Interviewer: The target is a DUF424 family protein from a Candidatus Lokiarchaeota archaeon: MKVYIKLHNKPSGQVIAVCDADLLGKVIKTKKLSINVSTGFYKGELISIEEAINILKNASNFNIIGSNIIAAVVRNKIIPDTAILKINNIPLAMKFII

The starting nanobody, numbered sequentially, is: QVQLVESGGGLVQAGDSLRVSCAGSGFFGFNSLTGWFRQAPGKEREFVASILGPGIIMYADSVRGRFTISRDNAESMMYLQMNSLKPEDTAVYYCAAARASSYDLSSPSNYAYWGQGTQVTVSS

Predicted complex (target, then binder):
């Protein structure tokens, strides 16, 4: 199973964006909410979930979306399952503080 | 510290368009939650639109289809394009940013940083 990962390096710190490969470029909508899994933010290297987990273990600031990557980060205790937001049955999680 | 400055408000007629802008410091628009709220005289501050991260967008029902939120991360700017304006859109418009990740994009209590606001007045 493969995911896209993109590292966004800013003077303020690094943000790691990960999405399940099949979600890239999709727009997911509910009545009140629209999510664009944009290529500019998520399309980076295509890597294995195992490789993505190794990177995310040390990340302090990330944005991840998709059932496969989310299941893996929960299984590896990178986030608790209570920190997951679901939008039209697509799970996502963000970690940031500013 | 995040600092936010709105601009672009003014007086327009019903049916007109107006774009308001928010200049942010440093972190504005990078993996963050930012949005627009508005407050009319005698009413509570209400949610208008927000962006979480690079592309998770939410609109209040009253503006959906008429307003478009966008964010230019490279320039640290957030915009609200307001089309088909109505007298009930008259309010002070505030841009806001959350300090940390939040699952409730529309509650003012989840936003720690606020601009001073810009007045939008829509005459009939």
């Amino acid at each position: 199973m493969k995911v896209y990962i993109k590292l966004h390096n800013k003077p303020s710190g690094q943000v790691i964006a990960v999405c399940d490969a099949d979600l890239l470029g999709k727009v997911i909508k509910t009545k009140k909410l629209s999510i664009n899994v944009s290529t500019g933010f998520y399309k980076g290297e295509l890597i294995s979930i195992e490789e993505a987990i190794n990177i995310l273990k040390n990340a302090s600031n990330f944005n991840i979306i998709g059932s496969n990557i989310i299941a893996a980060v929960v299984r590896n205790k990178i986030i608790p399952d209570t920190a997951i937001l679901k939008i039209n049955n697509i799970p996502l999680a963000m970690k940031f503080i500013i | 510290q995040v600092q936010l400055v709105e601009s672009g408000g003014g007086l327009v007629q019903a049916g007109d368009s107006l774009r308001v802008s928010c200049a942010g410091s440093g972190f504005f628009g990078f993996n963050s939650l930012t949005g627009w709220f508005r407050q009319a005289p005698g009413k509570e501050r209400e949610f208008v639109a927000s962006i979480l991260g690079p592309g998770i967008i939410m609109y209040a029902d009253s503006v959906r289809g008429r307003f478009t939120i966008s964010r230019d991360n490279a320039e640290s700017m957030m915009y609200l394009q307001m089309n088909s304006l109505k007298p009930e859109d008259t309010a002070v418009y505030y841009c806001a940013a959350a300090r940390a990740s939040s699952y409730d994009l529309s509650s003012p209590s989840n936003y720690a940083y606020w601009g001073q606001g810009t007045q939008v007045t829509v005459s009939s």

How does it sit?

Designer: CDR1 lies against target H8, K10 and V15, and CDR2 covers a hydrophobic patch including target I35, L92 and M94. In CDR3, R99 and S101 pair backbones with target I98 and F96. Every structure here, and every verdict on binding, is computed rather than measured.

Interviewer: Should P54->S/I57->P count as a predicted gain in binding?

Designer: No, a loss, with no reliable pose. P54 rests on target F41, and I57 pairs backbones with target S34. Proline lacks an amide hydrogen, which may disrupt that pairing.

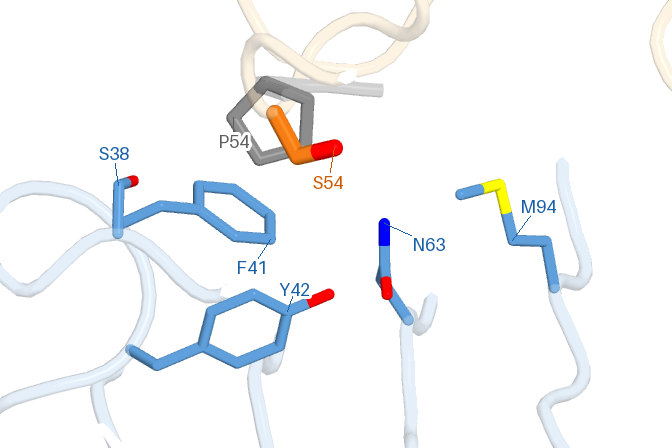
P54->S overlaid on the earlier pose near target F41 and Y42, with the old side chain gray, the new orange and target residues blue. In every panel, a dashed line is a polar contact in that particular model; the text goes by what most predictions agree on, which may be fewer bonds.

Interviewer: Would I regret ordering L52->R/R99->F?

Designer: Probably; predicted binding worsens, and the placement is uncertain. L52 packs against target M94, where a charge plausibly fits badly, though replacing R99 could also matter.

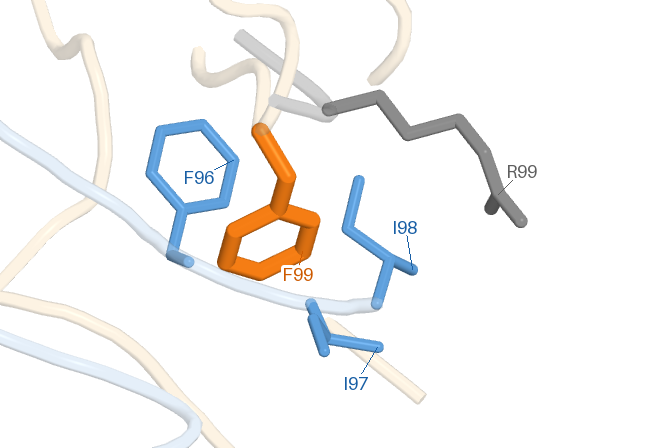
R99->F beside target F96, I97 and I98.

Interviewer: Is L33->T/G53->P predicted to bind less well than the incumbent, our best design so far?

Designer: Yes, less well, without a dependable pose. Binder L33 only grazes target F96, and G53 brushes target N63 and M94. Proline might strain CDR2, but such light contacts explain little.

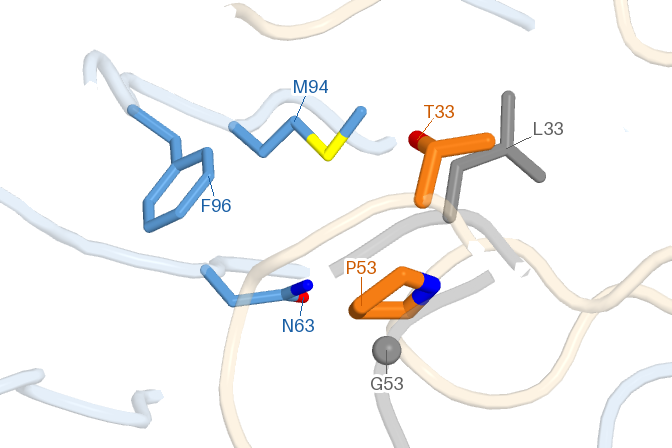
G53->P/L33->T near target N63, M94 and F96.

Interviewer: Classify the predicted effect of G29->F/L105->F: enhancing, neutral or detrimental?

Designer: Enhancing, so this mutant becomes the incumbent. F105 packs against target L33, which leucine only skims. Position 29 has no stable contact either way, but neighboring F28 gains target K10 and V15, while N31 loses two hydrogen bonds. CDR1 may be resettling; neither substitution can take sole credit.

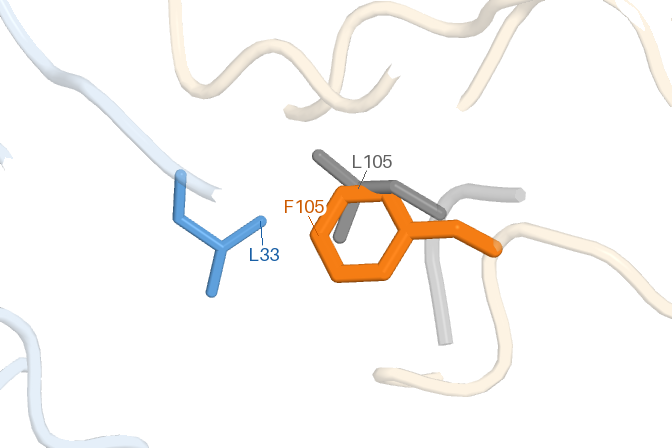
L105->F beside target L33.

Interviewer: Is F30->N/A100->P a gain-of-binding mutant in the model?

Designer: No, it loses heavily and finds no convincing pose. In the incumbent, F30 lies against target H8 and F41, and A100 against target I97. Proline could distort the CDR3 stretch that pairs with the target, though the change at 30 may contribute.

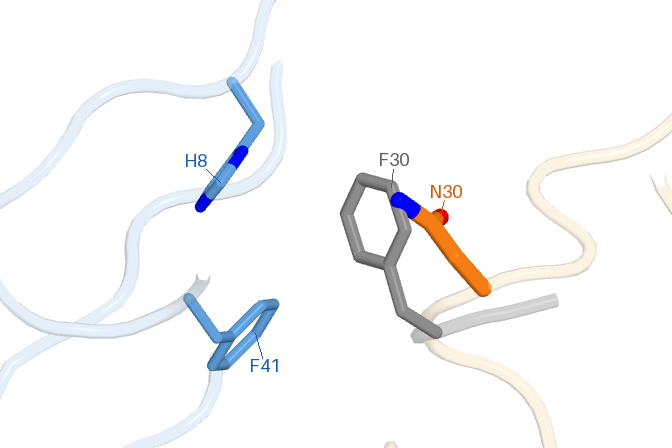
F30->N overlaid on the earlier pose near target H8 and F41.

Interviewer: Would A97->L/S101->G be an order to regret?

Designer: Probably; computed binding drops. S101 packs against target K95 and F96 and hydrogen-bonds to the latter's backbone, whereas glycine hardly reaches it. Position 97 loses its faint touch on target I98. I suspect CDR3 loses an anchor.

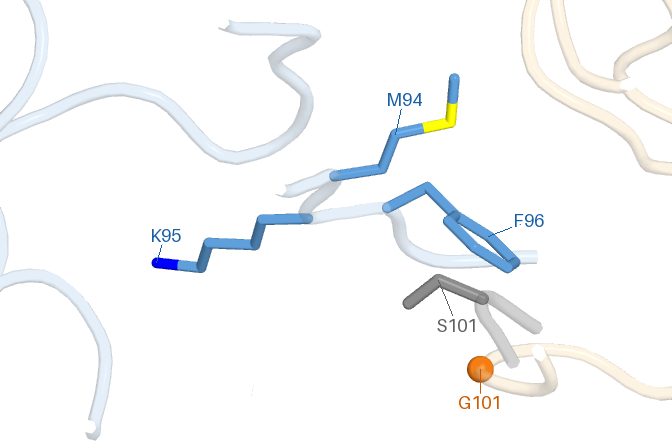
S101->G near target M94, K95 and F96.

Interviewer: Does F30->G/P54->W bind less well than the incumbent in the predictions?

Designer: No, better, and both substitutions carry forward. P54 contacts target F41, Y42 and N63. Tryptophan spreads across target I35, N63, L92, A93 and M94, hydrogen-bonding to Y42 and N63. That broad fit plausibly outweighs losing F30's packing and I57's backbone bond, although glycine may help too.

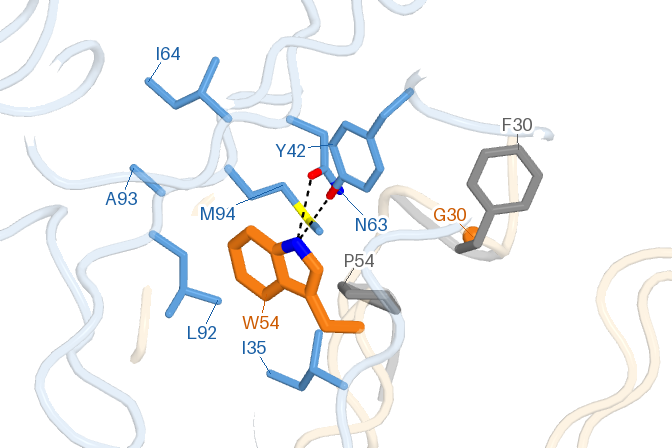
P54->W/F30->G near target I35, Y42, N63 and M94, with the old binder overlaid on the new pose.

Interviewer: How would you classify G26->A/Y103->D?

Designer: Strongly detrimental to predicted binding. Position 26 still just brushes target S12. Y103 packs against target A83 and L85 and hydrogen-bonds to the backbones of target A83 and M94. Aspartate keeps none of this, probably being too short and charged for that greasy surface.

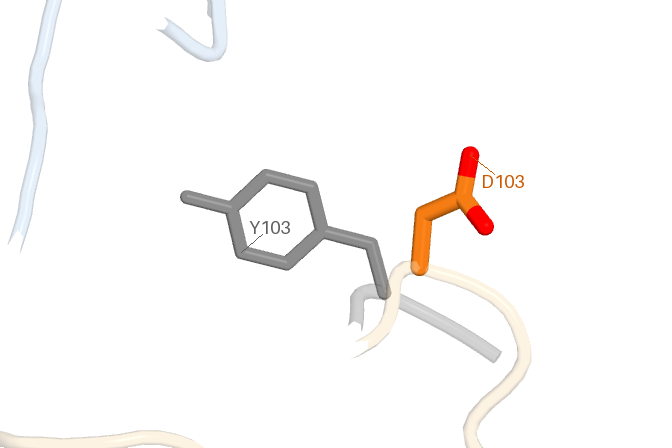
Y103->D, with the old binder overlaid on the new pose.

Interviewer: Does F28->S/G55->I gain binding?

Designer: No, the model shows a large loss. F28 covers target K10, V15 and F41; serine merely grazes target S12. I55 reaches target I35, but W54 loses that contact and its bond to target Y42. Both lost aromatic packing and crowding beside W54 could contribute.

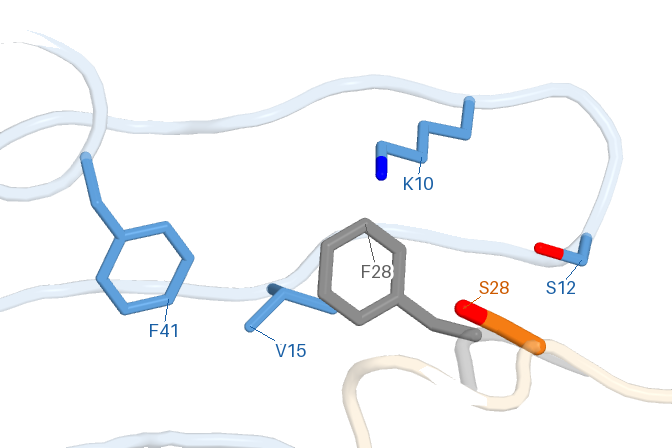
F28->S near target K10, S12, V15 and F41.

Interviewer: Is G53->A/F105->L something I'd regret ordering?

Designer: No, predicted binding improves, making it the incumbent. A53 lightly touches target N63 as well as M94, and position 105 has no lasting contact before or after. Elsewhere, F28 gains target H8, S101 gains target M94, and N31 trades packing on M94 for a bond to target F62's backbone. Alanine may steady CDR2, but its own contacts hardly explain the gain.

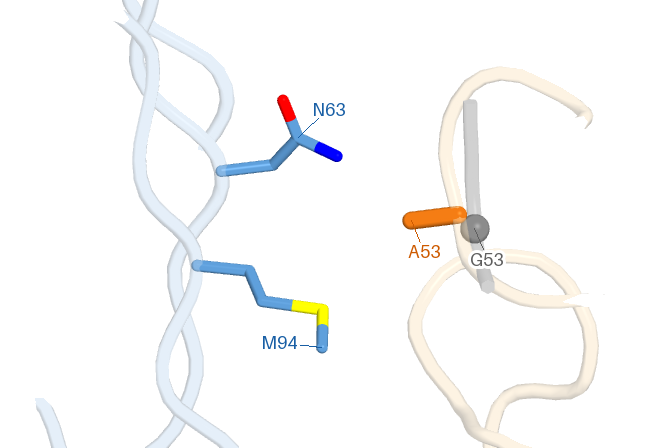
G53->A beside target N63 and M94.

Interviewer: Is G26->E/Y113->V expected to bind less well?

Designer: Yes, far less well. E26 adds packing on target P11 and a backbone hydrogen bond to target S12. However, Y113 packs against target I98 and bonds to its backbone, while valine scarcely touches it. The tyrosine's reach seems to matter more than the new contacts.

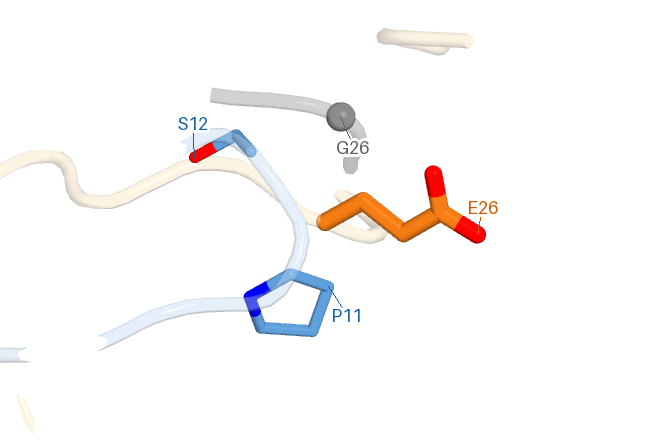
G26->E beside target P11 and S12.

Interviewer: Is A100->L/S101->D enhancing, neutral or detrimental?

Designer: Detrimental, as modelled. L100 packs against target I97, which alanine only brushes. D101 preserves the backbone pairing with target F96, but loses serine's additional bond there and its packing on target M94. Unlike serine, aspartate normally cannot donate a side-chain hydrogen bond, which may explain the drop.

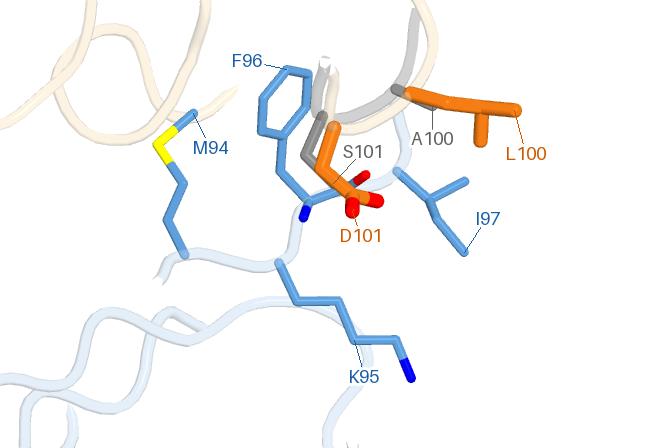
S101->D/A100->L along target M94, K95, F96 and I97.

Interviewer: Should I56->W/Y113->G be considered a gain?

Designer: No, predicted binding falls sharply, leaving no trustworthy pose. I56 rests on target L33, where tryptophan may be too bulky, and glycine removes the side chain that holds target I98.

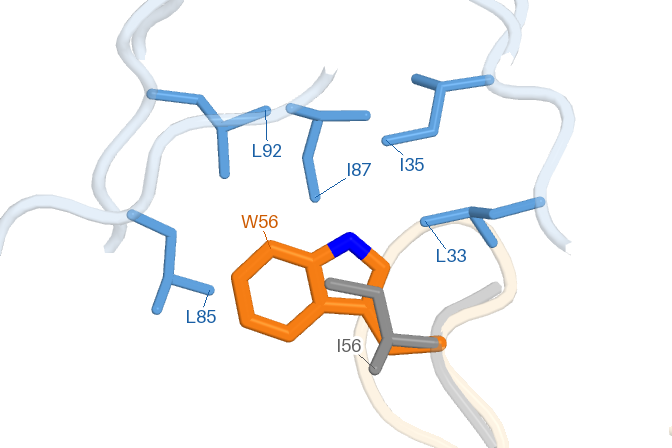
I56->W overlaid on the earlier pose near target L33, I35 and L92.

Interviewer: Would I regret R99->I/Y103->V?

Designer: Probably; computed binding gets much worse. I99 keeps the backbone bond to target I98. V103 reaches only target T82, giving up tyrosine's hydrogen bond and its packing on target A83, L85 and M94. Hydrophobicity alone seems insufficient at 103.

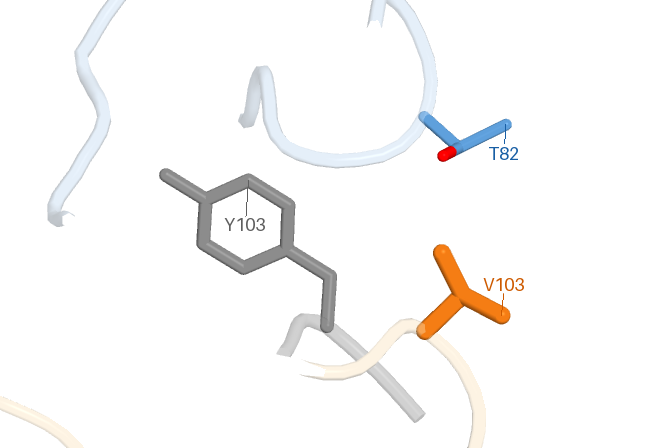
Y103->V near target T82, with the old binder overlaid on the new pose.

Interviewer: Does L52->F/W54->N bind less well than the incumbent?

Designer: Yes, much less well by prediction. F52 contacts target M94, as leucine does. N54 still hydrogen-bonds to target Y42 and N63 and picks up F41, but abandons target I35, L92, A93 and M94. This suggests tryptophan's large hydrophobic face matters beyond its bonds.

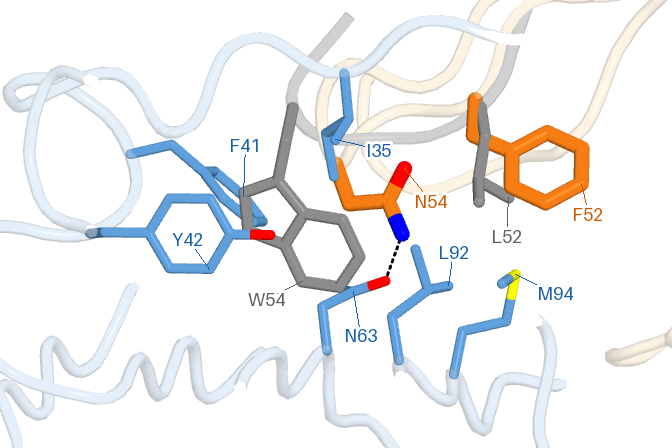
W54->N/L52->F near target I35, Y42, N63 and M94, with the old binder overlaid on the new pose.

Interviewer: And how does G26->T/R99->D classify?

Designer: Strongly detrimental in the prediction, with no credible pose. G26 only skims target S12, and R99 bonds to target I98 through its backbone, so contacts give little explanation. Aspartate might be repelled by the carboxylate ending the target chain at I98, or the turn at 26 may prefer glycine.

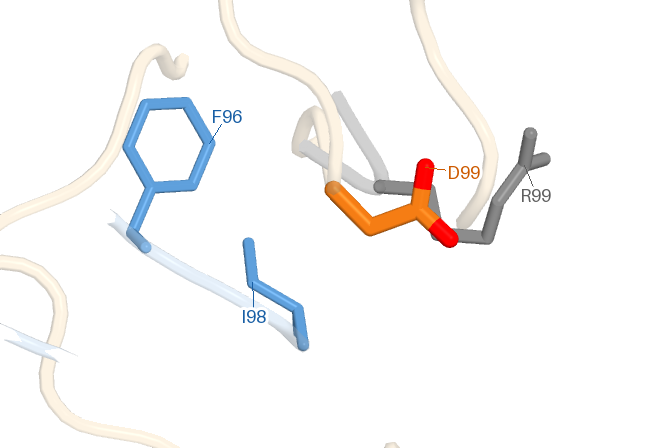
R99->D near target F96 and I98.

Interviewer: Which design is best overall?

Designer: The one carrying G29->F/F30->G/G53->A/P54->W, with 105 back to leucine. It has a confidently modelled interface and far better predicted binding than the start.

Its sequence is: QVQLVESGGGLVQAGDSLRVSCAGSGFFFGNSLTGWFRQAPGKEREFVASILAWGIIMYADSVRGRFTISRDNAESMMYLQMNSLKPEDTAVYYCAAARASSYDLSSPSNYAYWGQGTQVTVSS

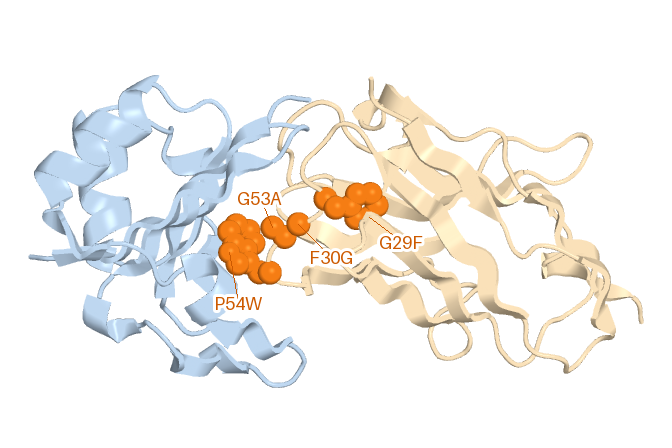
The final complex, with the target pale blue, the binder pale orange and side chains differing from the start as orange spheres.

Interviewer: What does this target want from a binder?

Designer: The predictions favor large aromatics at separate sites: F28 against target H8, K10, V15 and F41; W54 across target I35, N63, L92 and M94; Y103 on target A83, L85 and M94; and Y113 on target I98. The last three also form hydrogen bonds. Between them, L52 and I56 supply aliphatic packing, N31 bonds to target N63, and the backbones of R99 and small, polar S101 pair with the target's tail.

They disfavor shrinking those aromatics, placing aspartate at 99, 101 or 103, introducing proline at 53, 57 or 100, and replacing G26. Because substitutions come in pairs, each single-position lesson remains an inference.